The target is a lipoprotein from Bacteroidota, or possibly one domain of it.

Target sequence: MKISRLFYLFVVMLGCSNPKAELTEANKIHLENAVIFEVLESKLDSLQKIRTNETQNRNLQNLRQELEKLEEYMVEVPGFDHEHRHEGHNHNHETPIKYTDDQILAIQKEVKSELLKIKIRIENFK

Starting binder sequence: QDDEEEEMMEEEEEMLEELMEELEEMRESGEVDDPGIRAIIRQLENQALVQLIRLRFRRFRNRRRRRQRRRRRRRRRRRRRRRRRRR

This is the structural model for those sequences.
């Protein structure tokens, strides 16, 4: 990244940060992560049907366990769940998310980074 | 060696958790009024959160690795015992 692009980013950061824009970006990344996750699970399923080597099966199970652990960090983004999972039950408002908008976005980006690392390992799997 | 590495990672995780708690308290307390300093506190808190997630993943892999080595040692010991009892 060149110095001029860093300066531009700095000027943009001095502008007013829009909290709705951060959550919108976080939701976009969240949806991308969900798609990547499902694709990788499908690829792992296919690879496990073909592999008979004990070492290969263990490595595939390790990759699956990493996906399952990473799923714990795939948090929902406030305000973007349009399905309203309230099935007519108008009970109390659920506990507020402890994370700030910045933190939600940072989590989504870190999850994506880890997903892409796992993707490379699955694609290069021997 | 692996026990020392796990202990170091556990200590690092505890330090990051304490740092995040301190930064959160500074953010919420209102004692820091300067917008520039408040922005730095938010940035440090976000950085600590990312590092904490990465460290927890690293610890997850390490603990799994240790469990798998112990299972392989047990299987080798059982195979050796079965060969001796063949008589």
């Amino acid at each position: 990244m060149k110095i001029s692009r860093l300066f531009y980013l700095f000027v943009v950061m001095l502008g007013c940060s829009n909290p709705k824009a951060e959550l919108t970006e976080a939701n976009k990344i969240h949806l991308e992560n969900a798609v990547i996750f499902e694709v990788l699970e499908s690829k792992l399923d296919s690879l496990q049907k073909i592999r008979t080597n004990e070492t290969q099966n263990r490595n595939l199970q390790n990759l699956r366990q990493e996906l399952e652990k990473l799923e714990e960090y795939m948090v929902e983004v406030p305000g973007f769940d349009h399905e309203h999972r309230h099935e007519g039950h108008n009970h109390n408002h659920e506990t507020p998310i402890k994370y700030t908008d910045d933190q939600i976005l940072a989590i989504q980006k870190e999850v994506k980074s880890e997903l892409l690392k796992i993707k490379i390992r699955i694609e290069n799997f021997k | 060696q692996d026990d020392e590495e796990e202990e170091m990672m556990e200590e690092e995780e505890e330090m990051l958790e304490e740092l995040m708690e301190e930064l959160e308290e500074m953010r919420e307390s209102g004692e820091v009024d300067d917008p520039g300093i408040r922005a730095i506190i938010r940035q440090l808190e976000n950085q600590a959160l990312v590092q904490l997630i990465r460290l927890r993943f690293r610890r997850f892999r390490n603990r799994r690795r240790r469990r798998q080595r112990r299972r392989r040692r047990r299987r080798r010991r059982r195979r050796r015992r079965r060969r001796r009892r063949r008589r």

Each effect described here is judged from a modelled interface, so structures and outcomes alike are computed rather than measured.

What do the binder swaps R42→L, L49→K and R61→S do together? Computed binding falls sharply, and the variant cannot be placed reliably on the target. In the starting design, R42 forms a salt bridge with target D102, R61 pairs with target E66 and E114, and L49 lies against target Q103 and I107. Removing both arginines while putting a charge beside an isoleucine could hurt in several ways, so no single swap takes the blame.

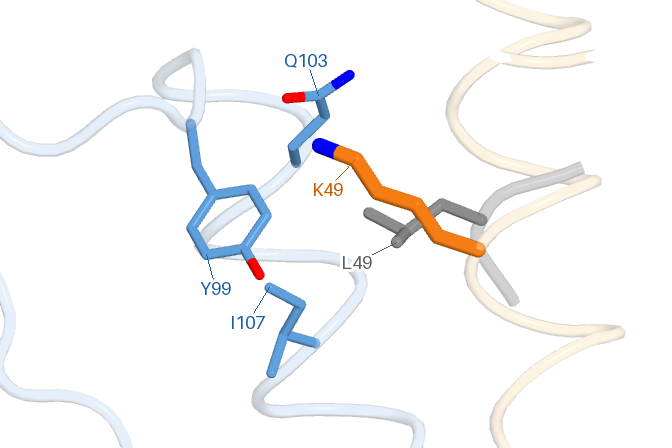
L49→K laid onto the earlier pose near target Y99, Q103 and I107, with the old side chain gray, the new one orange and target residues blue. In every panel, a dashed line is a polar contact in that particular model; a bond that most other predictions lack is treated as absent in the text.

How does the starting design respond to V50→F with Q68→L? The modelled interaction gets much weaker, leaving the binder's position uncertain. V50 only grazes target A106 and E110, and a phenyl ring may need more room than that spot offers. Q68 rests against target R58 and hydrogen-bonds to target N62, a bond that a leucine side chain cannot make.

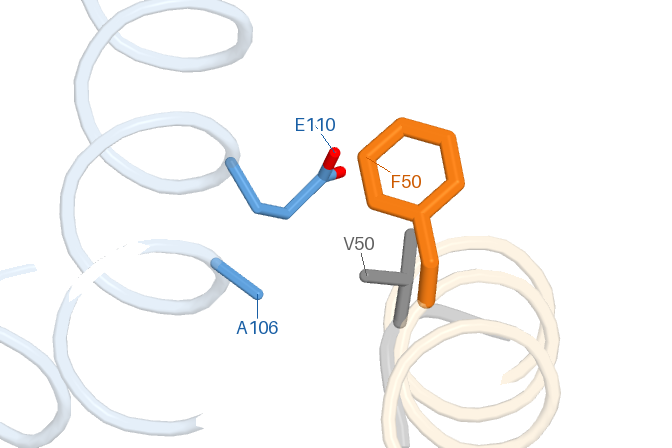
V50→F laid onto the earlier pose, beside target A106 and E110.

What about L49→S, R56→V and R72→K? This variant ranks far lower and has no dependable pose. R56 merely brushes target Y73, and lysine at 72 keeps a positive charge where arginine sits near target R58. The likeliest cost is at 49, where a small, polar serine would cover less of target Q103 and I107, though that swap is not tested alone.

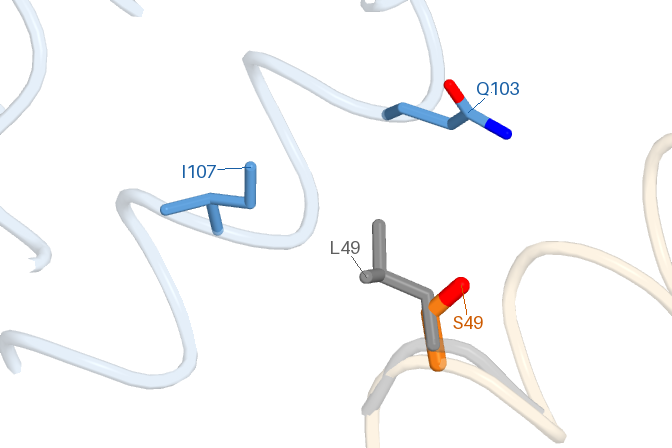
L49→S laid onto the earlier pose, with target Q103 and I107.

What happens with R54→N alone? It is predicted to be harmful, and the pose becomes uncertain. The binder's R54 lies along target E110 and forms a salt bridge with it. Asparagine is shorter and neutral, so this isolated swap suggests that reach, positive charge or both matter here.

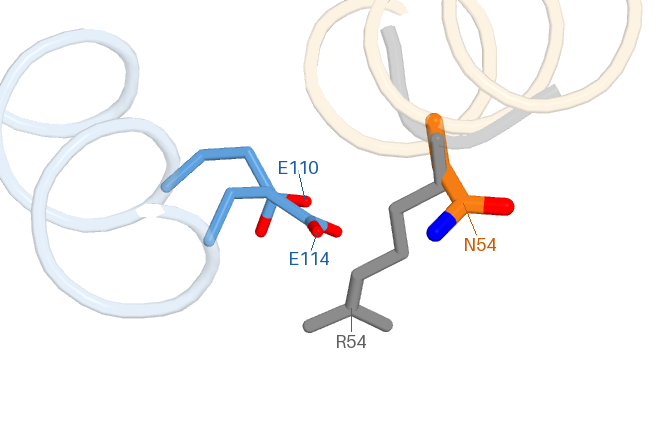
R54→N with target E110 and E114.

Where does the combination of L49→P, R54→Y and F60→L lead? Computed binding drops steeply, with no trustworthy placement. Proline at 49 would probably disrupt the binder's second helix, which carries most of the interface. Tyrosine cannot replace the salt bridge from R54 to target E110, and leucine lacks the ring that F60 lays against target Q65, E66 and K69.

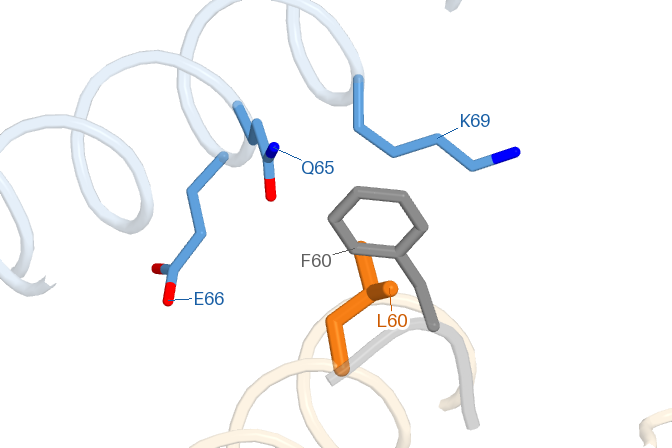
F60→L laid onto the earlier pose, near target Q65, E66 and K69.

How do R27→H, I53→Y and F60→E fare? Together they are predicted to be very harmful, and no reliable complex emerges. R27, on the binder's first helix, hardly reaches target T100. I53 fits against target Y73 and E110, where a tyrosine may be too bulky. Glutamate at 60 could pair with target K69, but it also brings negative charge toward target E66.

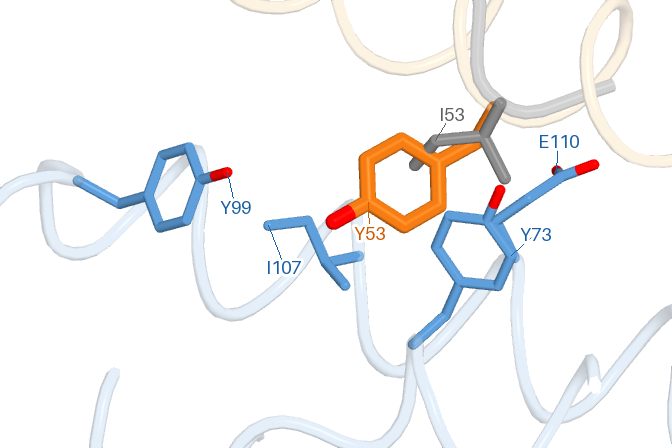
I53→Y among target Y73, Y99, I107 and E110.

What is the effect of N46→D with L49→A? The variant ranks far below the starting design, again without a settled pose. N46 sits against target D102, so aspartate would put like charges side by side. Alanine would give up much of leucine's contact with target Q103 and I107. Every replacement of L49 has come with a large predicted loss, but always alongside other swaps.

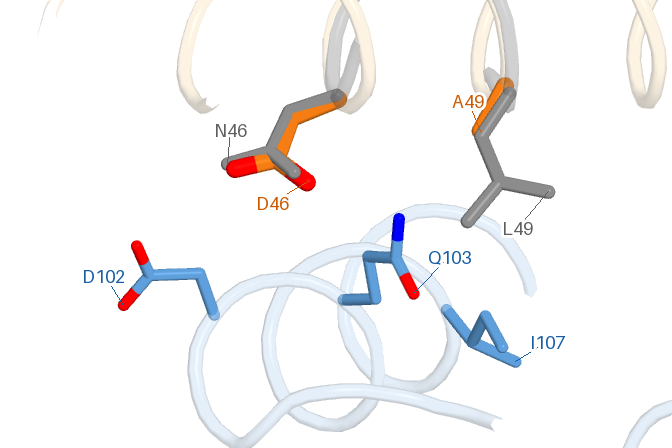
N46→D and L49→A laid onto the earlier pose, with target D102, Q103 and I107.

What does E45→S do on its own? The modelled interaction gets stronger, and this variant becomes the best design so far. Both glutamate and serine hydrogen-bond to target Q103, so that contact does not explain the gain. One possibility is that serine keeps the bond while removing a negative charge from the neighbourhood of target D102.

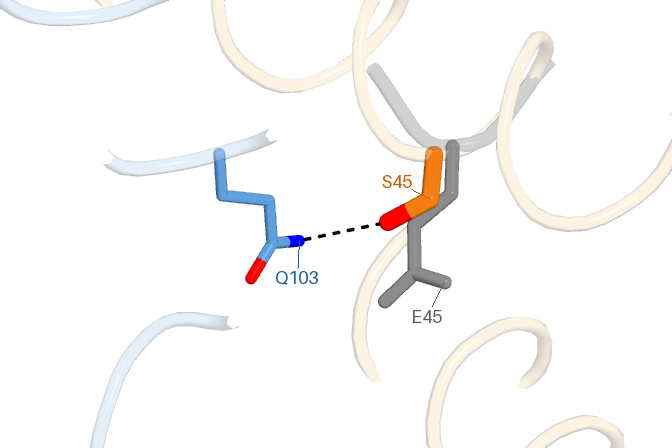
E45→S beside target Q103.

With S45 in place, what comes of F57→E and F60→M? Computed binding goes down a long way, and the binder's placement is unclear. F57 covers target K69, L70 and Y73, while F60 meets target Q65, E66 and K69. A carboxylate probably suits the nonpolar surface of L70 and Y73 poorly, although the methionine may share responsibility.

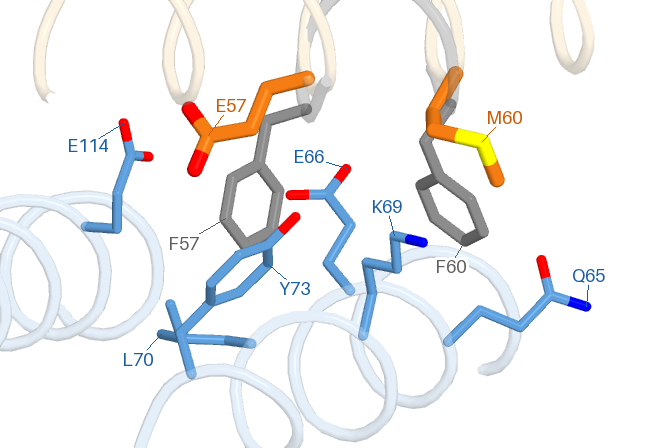
F57→E and F60→M laid onto the earlier pose, with target Q65, E66, K69, L70, Y73 and E114.

How does the S45 design take M20→F and R64→L? The pair is predicted to be helpful, and both swaps are carried forward. On the first helix, F20 settles against target Q103, which methionine scarcely reached. L64 lies against target N62 and Q65, giving up arginine's salt bridge to target E66 and hydrogen bond to the N62 backbone. The binder's F60 also loses touch with E66.

Closer packing may outweigh these losses, as may removing a positive charge near target R121. Neither swap can be credited separately.

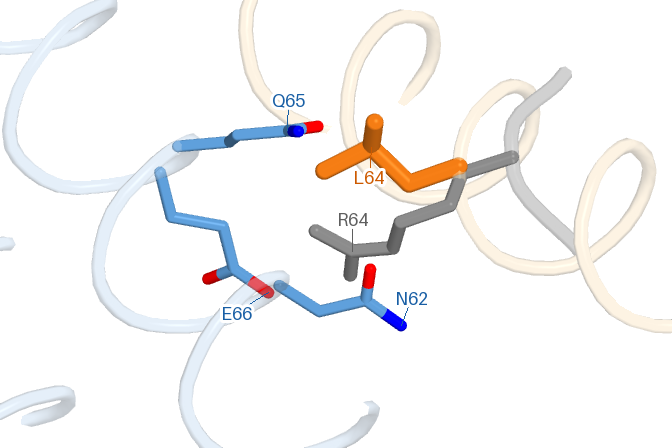
R64→L with target N62, Q65 and E66.

What follows from adding E22→M, F57→L and F60→H? Computed binding goes up, and all three join the best design so far. Position 22 has no lasting target contact with either side chain. L57 keeps phenylalanine's contacts with target K69, L70 and E114, and meets Y73 in place of E66 and I118. H60 stays against target K69 and adds a hydrogen bond to the backbone of target Q65.

Leucine preserves the nonpolar character at 57, while histidine offers a ring that can also hydrogen-bond. Both are plausible contributors, but their shares are unknown.

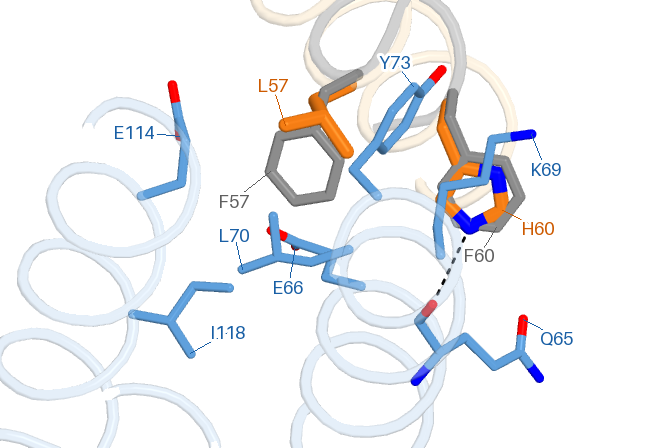
F57→L and F60→H with target Q65, E66, K69, L70, Y73, E114 and I118.

What if this design receives V50→F and L64→R? The modelled interaction becomes far weaker, with no credible pose. V50 now sits snugly against target E110, and L64 against target N62 and Q65. Earlier designs held a pose with R64, whereas both variants containing F50 lose it. That points toward crowding at 50, without proving it.

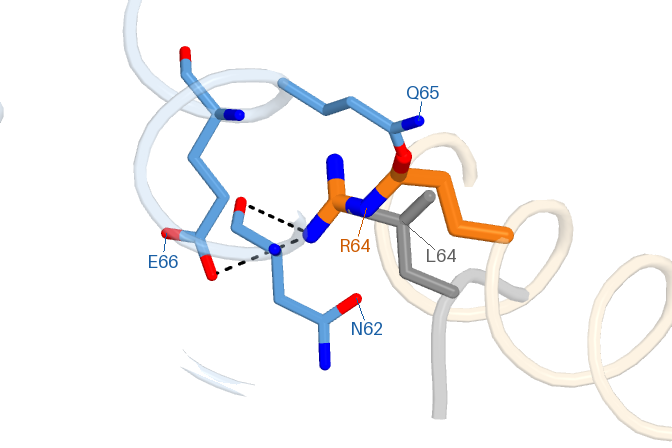
L64→R near target N62, Q65 and E66.

How do L55→A and Q68→D compare with the best design so far? They are predicted to be harmless but bring no clear gain, so neither is kept. Position 55 makes no regular target contact before or after. D68 stays against target R58, gains a salt bridge to it and keeps the hydrogen bond to target N62, but loses one to target N59. The gain and loss may roughly cancel.

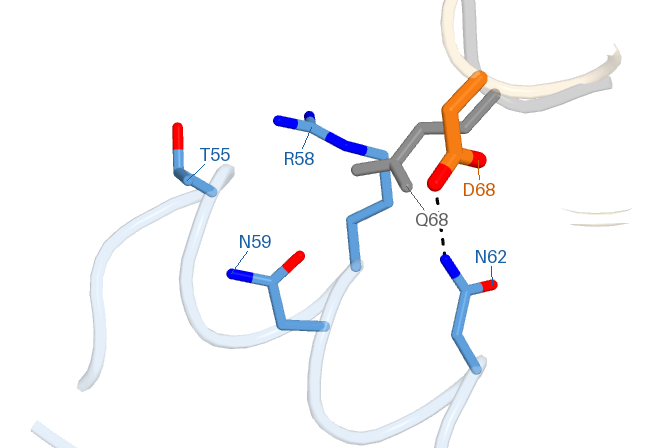
Q68→D with target T55, R58, N59 and N62.

What results from F20→T, L64→S and R75→L? This variant ranks much lower. T20 loses phenylalanine's contact with target Q103, and L75 loses arginine's salt bridge to target E54. S64 hydrogen-bonds to target Q65 in place of leucine's packing against N62 and Q65. The binder's H60 now leans on Q65 without bonding to its backbone. The new serine bond apparently cannot make up for losses spread along the interface.

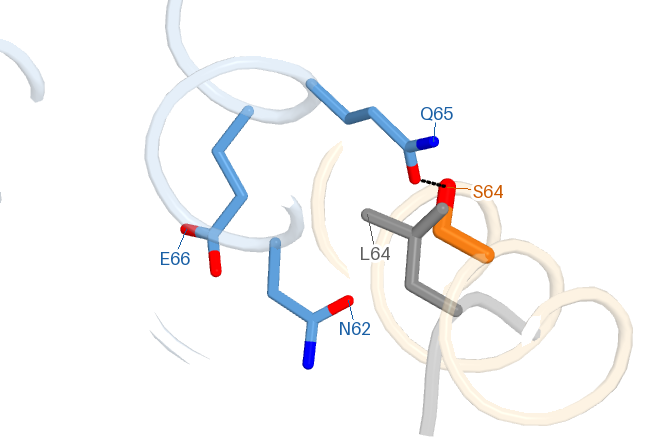
L64→S beside target N62, Q65 and E66.

What difference do E24→N and E31→V make? Computed binding stays about level, and the swaps are set aside. N24 hydrogen-bonds to target Q103 just as glutamate does, suggesting that this bond needs no charge. Position 31, in a binder loop, has no consistent target contact either way. A salt bridge appears between binder R27 and target D102, without an evident net benefit.

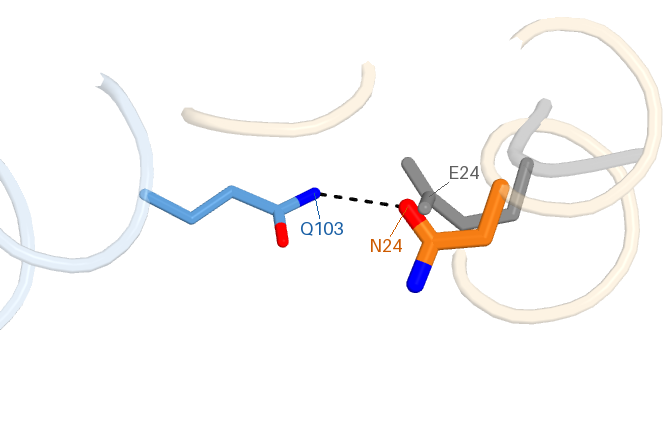
E24→N next to target Q103.

And what of E24→N combined with Q68→D and R71→I? The variant ranks about the same and is not adopted. N24 keeps the bond to target Q103, and D68 again trades a hydrogen bond with target N59 for a salt bridge with target R58. I71 rests against R58, which arginine only skimmed. Binder R27 pairs with target D102, and binder R67 hydrogen-bonds to target N62. The contacts do not explain why these additions yield no predicted gain.

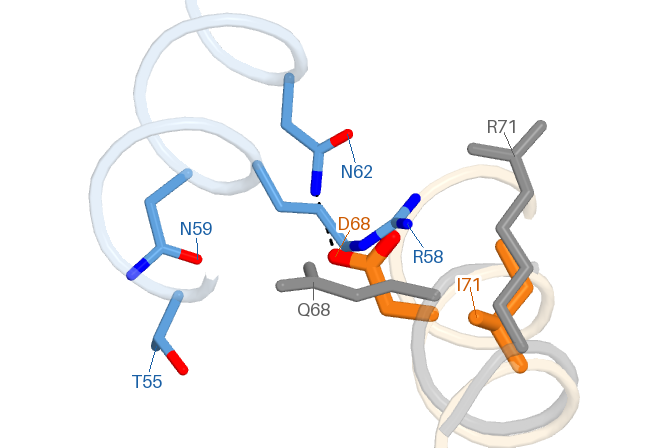
Q68→D and R71→I with target T55, R58, N59 and N62.

The best design overall carries M20→F, E22→M, E45→S, F57→L, F60→H and R64→L. It ranks far above the start, and its interface is predicted with confidence.

Final binder sequence: QDDEEEEMMEEEEEMLEELFEMLEEMRESGEVDDPGIRAIIRQLSNQALVQLIRLRLRRHRNRLRRRQRRRRRRRRRRRRRRRRRRR

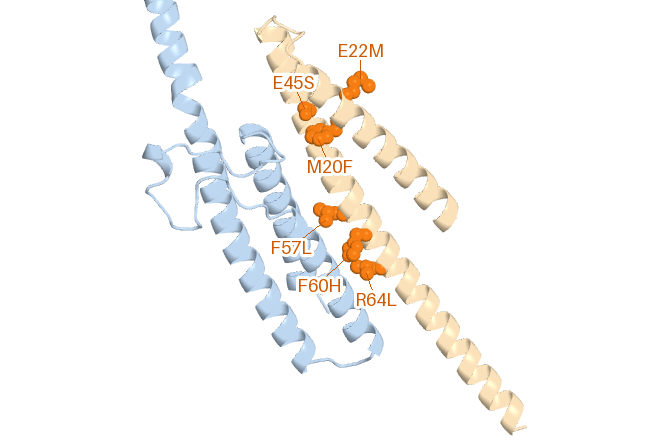
The whole final complex, with the target pale blue, the binder pale orange and side chains that differ from the start as orange spheres.

For this target, the predictions favor a long binder helix with medium-sized nonpolar side chains along its contact face: L49 and I53 against target I107, V50 beside target E110, L57 over target L70 and Y73, and L64 against target N62 and Q65. H60 adds a ring that can bond to the target's backbone. Positive charge appears to suit positions facing target acids, most clearly R54 at E110, with R42 at D102, R61 near E66 and R75 at E54 supported only by combined swaps.

Around target Q103, the predictions favor serine over glutamate at binder position 45, with F20 and a hydrogen-bonding residue at 24 alongside. Glutamine or aspartate serves at 68, facing target R58 and N62. With the caution that these swaps were tested in groups, the predictions argue against large rings at 50 and 53, small or charged residues or proline at 49, and acids at 46, 57 and 60.